# Designing a nanobody against a DUF3768 domain-containing protein

The target is a DUF3768 domain-containing protein from the Rhizobium/Agrobacterium group.

Target sequence: MEKVVDPKIFRIRYLNDELRTEGSCRNGRVVAAGRLAQEHEKIGAVAAAVAAFDEWSDGDDPYGEHDFGKLDVDGEAVIWKIDYFSLDELHGSDHPEDPNVTVRILTLMFAEDY

Starting nanobody, numbered sequentially along the chain: QVQLVESGGGLVQAGGSLRLSCAASGLTDSIYGNGWFRQAPGKEREFVAAIGRDGSTAYADSVKGRFTISRDNSKNTQYLQMNSLKPEDTAVYYCAALSIEEEEEVELQWYWGQGTQVTVSS

All structures here are computed rather than measured, so read every effect on binding as a prediction.

## CDR3 and its neighbouring loops

What does E101->I do at a binder CDR3 position with no lasting target contact? The modelled interface is essentially unchanged, and the starting nanobody remains the working design. Isoleucine finds no partner either, which probably explains why losing the charge matters little.

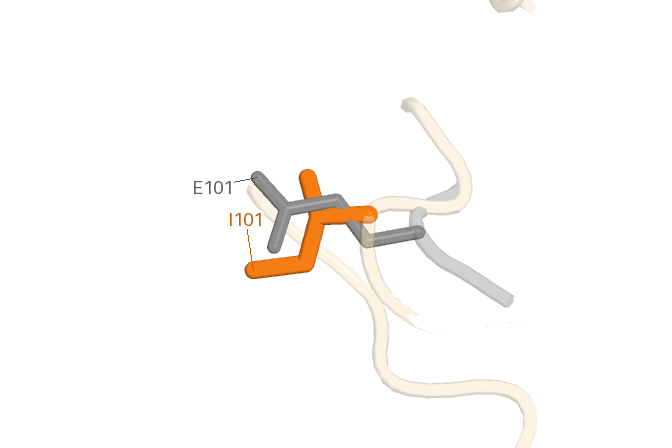
E101->I, with the old side chain gray and the new one orange; target residues, blue in close-ups, are too distant to appear. Only one of the repeated predictions is pictured each time, with dashes for its possible hydrogen bonds; the discussion ignores those that don't recur across predictions.

Binder S56 grazes target A45 and D74, while binder E107 rests against target R29. How does S56->M/E107->D fare? The modelled interface deteriorates, and the pair is dropped. Methionine settles against target A45, V73 and D74, but aspartate only brushes R29, and binder E105 loses its salt bridge to that arginine. This round cannot separate the two substitutions.

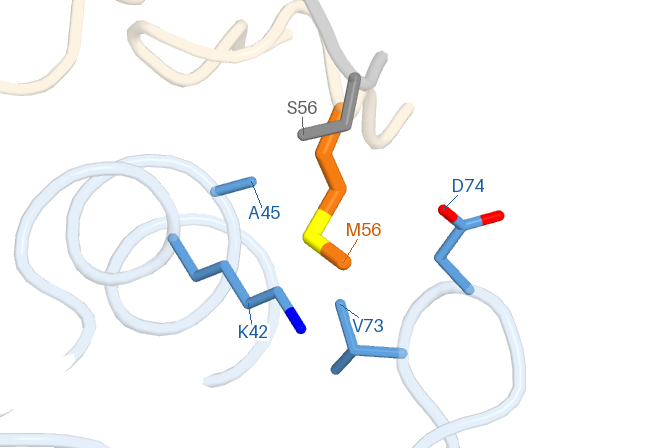
S56->M beside target K42, A45, V73 and D74.

What about E107->D alone, shortening the side chain that lies against target R29? Again the modelled interface deteriorates, so glutamate stays. Aspartate merely skims target V30 and V31. Since the charge is the same, glutamate's extra reach is the likely advantage.

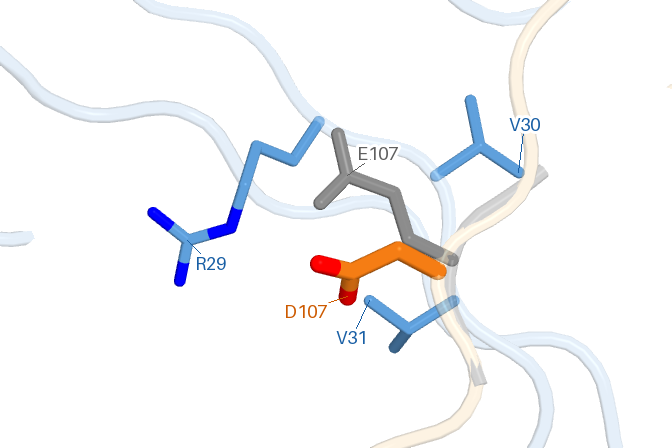
E107->D with target R29, V30 and V31.

Binder Y32 touches target H40, and binder I100 touches both H40 and I43. What follows from Y32->T/I100->R? The modelled interface deteriorates sharply, and neither is kept. The binder can no longer be placed reliably, so lost nonpolar packing is only a possible explanation.

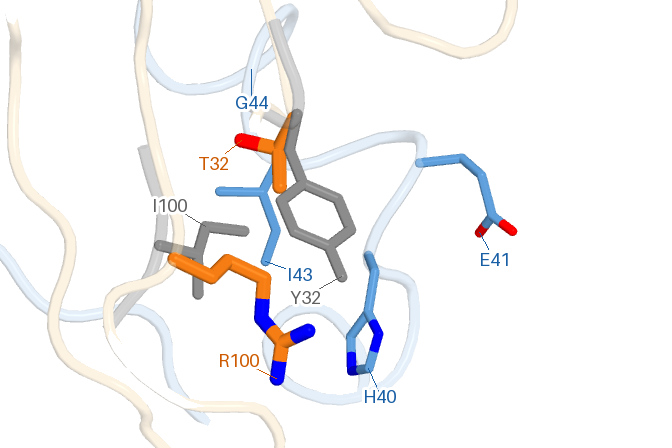
Y32->T/I100->R near target H40, E41, I43 and G44.

In CDR2, binder A58 has no consistent partner. Does A58->L make a difference? The modelled interface improves, and leucine joins the working design. It reaches target A48 and A49, although binder D54 loses contact with target E41. Small alanines on a helix plausibly offer a nonpolar patch for the longer side chain to cover.

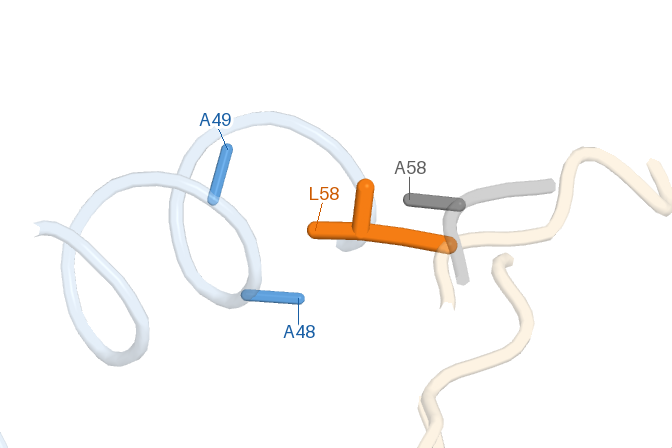
A58->L facing target A48 and A49.

Binder E105 forms a salt bridge with target R29 and leans on V31, whereas binder T57 makes no lasting contact. What happens with T57->I/E105->R? Together they improve the modelled interface, and both carry forward. The arginine still touches V31 and, despite lying near positive R29, pairs with target E89. That new salt bridge may help, but binder I57, though still without a partner, could also contribute.

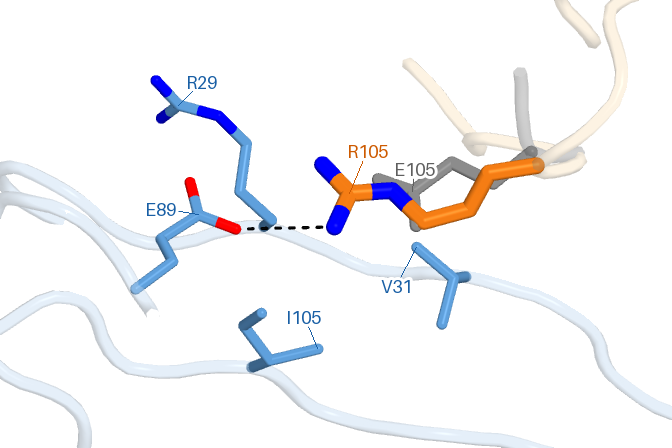
E105->R among target R29, V31, E89 and I105.

## Around the target's H40

Binder Y32 now contacts target H40 and E41, and binder I100 still meets H40 and I43. Where does Y32->S/I100->W lead? The modelled interface deteriorates, leaving the working design as it was. Serine hydrogen-bonds to the target backbone at H40, I43 and G44, and binder D54 gains a backbone bond with target E41. However, tryptophan retains only H40, and binder W112 loses its bond to target E22. The added hydrogen bonds apparently do not repay these losses.

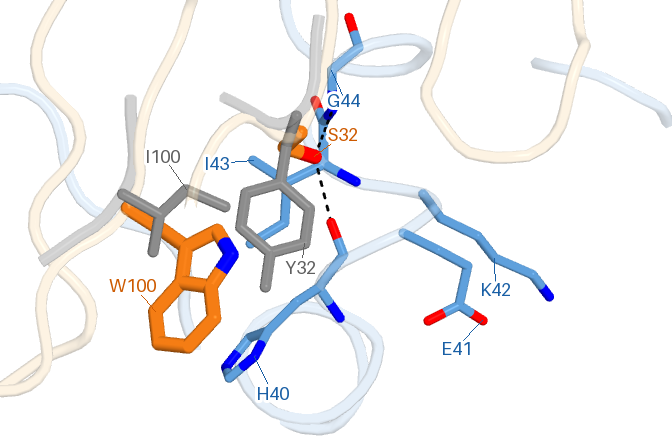
Y32->S/I100->W beside target H40 through G44.

Binder V106 shares a backbone hydrogen bond with target A32 and nestles against A32 and A37. How is the extra carbon of V106->I received? With it the modelled interface deteriorates, so valine stays. Isoleucine preserves those contacts and adds target H40. The contacts alone do not explain the result, though crowding might.

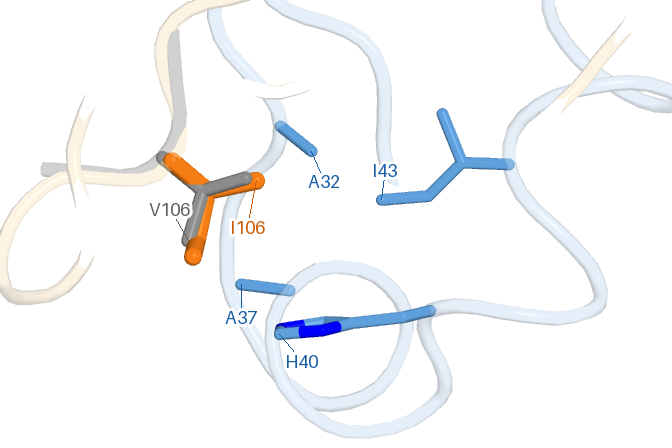
V106->I with target A32, A37, H40 and I43.

Binder D54 touches target E41 and sits near the similarly charged D74, while binder Y32 lies against H40 and E41. What comes of Y32->R/D54->R? The modelled interface deteriorates greatly, and both are discarded. Binder R32 keeps only H40, R54 touches E41 without forming a salt bridge, and I100 loses target I43. Binder E107 gains a salt bridge with target R29, but the lost packing may matter more.

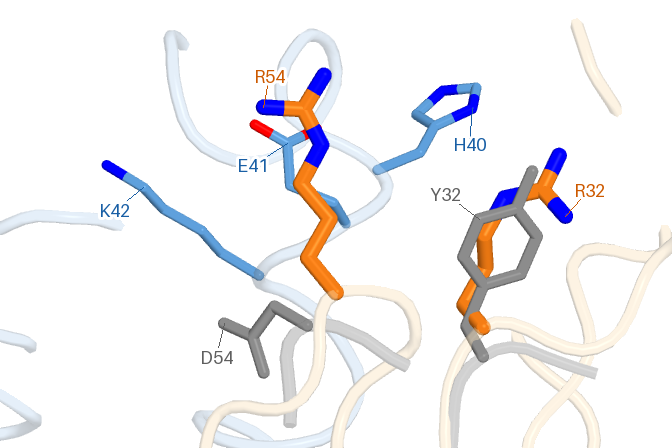
Y32->R/D54->R near target H40, E41 and K42.

Back at the binder valine against target A32 and A37, what does V106->L do? It causes a large deterioration in the modelled interface and is not kept. Leucine holds the backbone bond but trades packing against A32 for H40. Binder R105 also loses its salt bridge to target E89, while binder E107 gains one to R29. This site seems to prefer valine's compact shape.

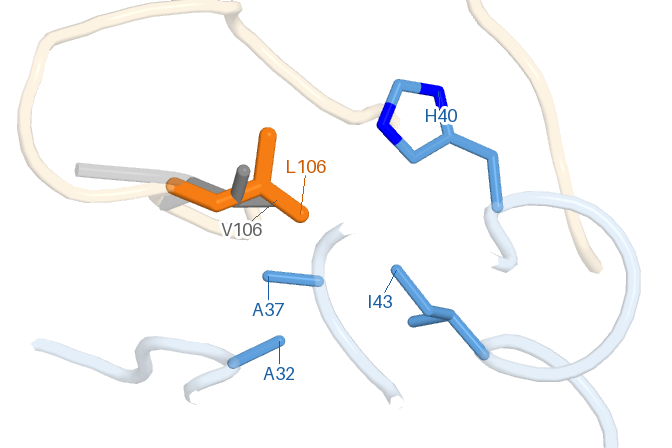
V106->L with target A32, A37, H40 and I43.

## The helix face and the target's E22 and G23

Binder Y32 contacts target H40 and E41, binder G33 grazes G44, binder G52 has no firm partner, and binder W110 rests on target G23. What is the effect of Y32->L/G33->M/G52->A/W110->Y? The modelled interface improves, and all four enter the working design. Leucine meets target I43, methionine covers G44 and A48, alanine touches G44 and A45, and tyrosine spans E22 and G23. Meanwhile, binder L98 and I100 ease off I43, and binder R105 leaves V31. Fuller coverage of the helix's small residues is a plausible reason, though no substitution can be credited alone.

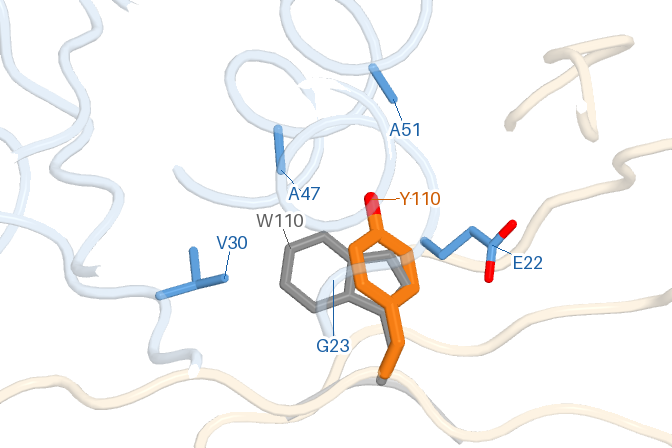
W110->Y with target E22, G23, V30, A47 and A51.

Binder A50 just brushes target A48, and binder Y110 lies over E22 and G23. How does A50->S/Y110->S compare? The modelled interface holds about level, and the working design stays as it is. Binder S50 still skims A48, while S110 keeps G23 and hydrogen-bonds to the E22 backbone, perhaps compensating for the missing ring.

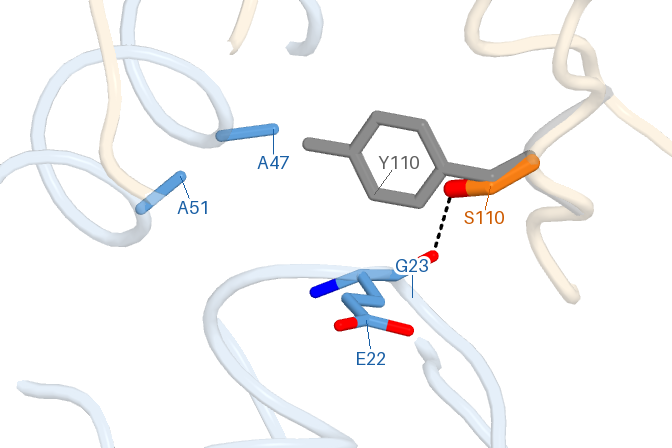
Y110->S with target E22, G23, A47 and A51.

Neither N34 nor S99 of the binder touches the target consistently. Does N34->R/S99->L matter? The pair improves the modelled interface and is retained. Neither new side chain finds a steady partner, and binder R53 loses contact with target E41, so the contacts leave this gain unexplained.

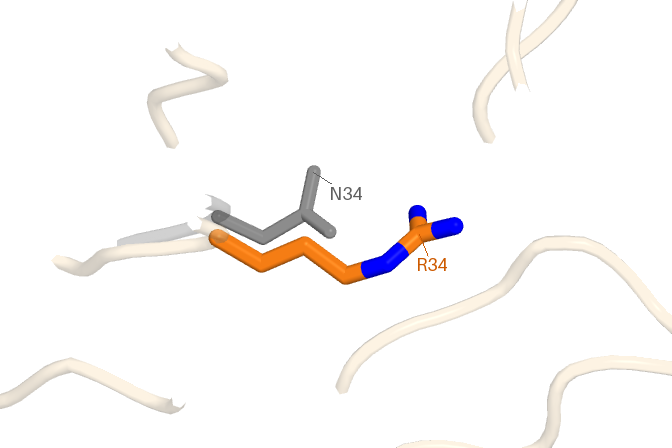
N34->R, with no target residue near enough to draw.

## CDR3 between the target's strand and helix

Binder L98 lightly touches target I43, G44 and A47. Binder L108 lies against target V30 and I43, with a backbone hydrogen bond to V30. What results from L98->R/L108->I? The modelled interface deteriorates severely, and both leucines stay. No dependable binding arrangement emerges. A charge in nonpolar surroundings or altered branching beside the strand could be responsible.

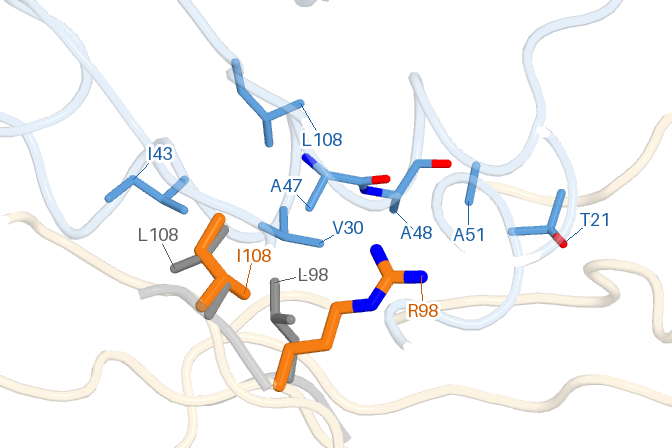
Binder L98->R/L108->I among target T21, V30, I43, A47, A48 and A51.

And L98->Y alone, replacing that loose contact with target I43, G44 and A47? Here too the modelled interface deteriorates steeply, and leucine remains. Tyrosine presses against A47 and binder Y110 reaches target V30, but binder A52 loses target G44. The bulky ring may shift how the nanobody sits on the helix.

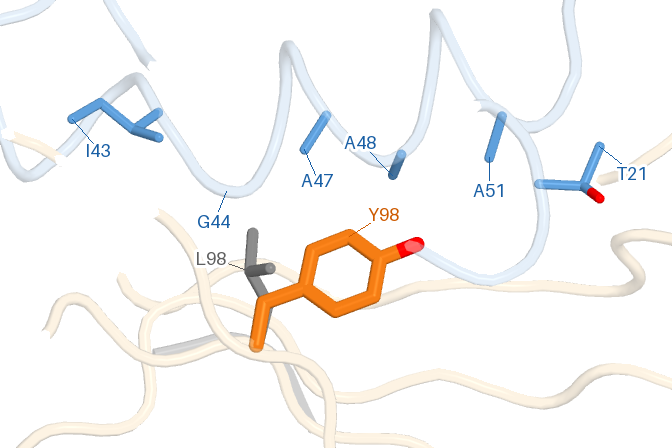
L98->Y near target T21, I43, G44, A47, A48 and A51.

With binder L32 against target I43 and binder V106 against target A32 and A37, what does L32->G/V106->F bring? A large deterioration of the modelled interface follows, and neither is adopted. Glycine only grazes target G44. Phenylalanine keeps valine's contacts and adds target H40 and I43, while binder I100 regains I43. Losing the leucine may hurt, and added bulk at 106 fits the earlier setbacks there.

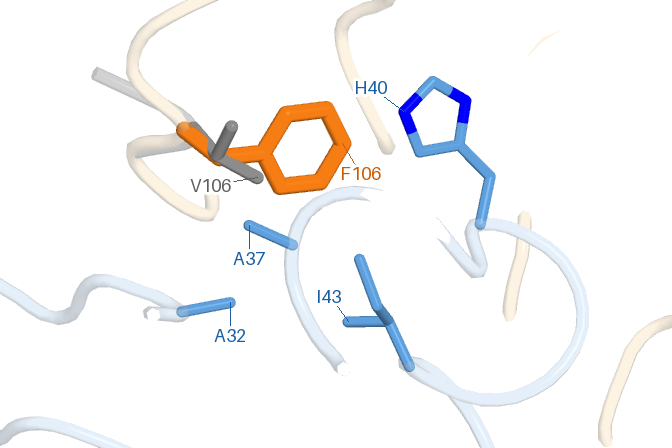
V106->F with target A32, A37, H40 and I43.

## The interface as a whole

The best design carries Y32->L/G33->M/N34->R/G52->A/T57->I/A58->L/S99->L/E105->R/W110->Y. Its modelled interface is greatly improved over the start and is predicted with confidence.

Final sequence: QVQLVESGGGLVQAGGSLRLSCAASGLTDSILMRGWFRQAPGKEREFVAAIARDGSILYADSVKGRFTISRDNSKNTQYLQMNSLKPEDTAVYYCAALLIEEEERVELQYYWGQGTQVTVSS

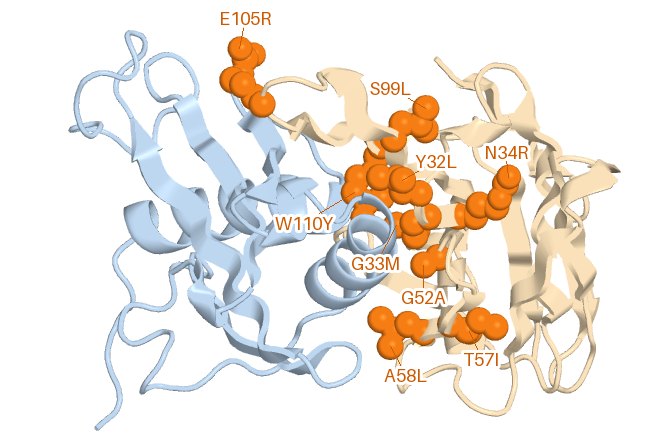
The final complex, with the target pale blue, the binder pale orange and side chains that differ from the start as orange spheres.

The predictions favor nonpolar coverage of the target helix from I43 to A52. On the binder, that means aliphatic L32, M33 and L58, a small A52, and the framework rings F37 and F47. Of the substitutions among these, only A58->L is tested alone. Nearby, binder I100 covers target H40.

Along the target strand, they favor binder V106 and L108, hydrogen-bonded through the backbone to target A32 and V30, with glutamate at 107 to reach target R29. Binder Y110 and W112 meet the target around E22, although position 110 appears to tolerate serine too.

The predictions argue against enlarging binder V106, shortening E107 or putting tyrosine at 98. They also disfavor the combinations that place arginine, glycine or a small polar residue at 32, or arginine at 54, 98 or 100. Overall, they favor side chains sized to fit this target's surface, since an added contact does not reliably improve the modelled interface.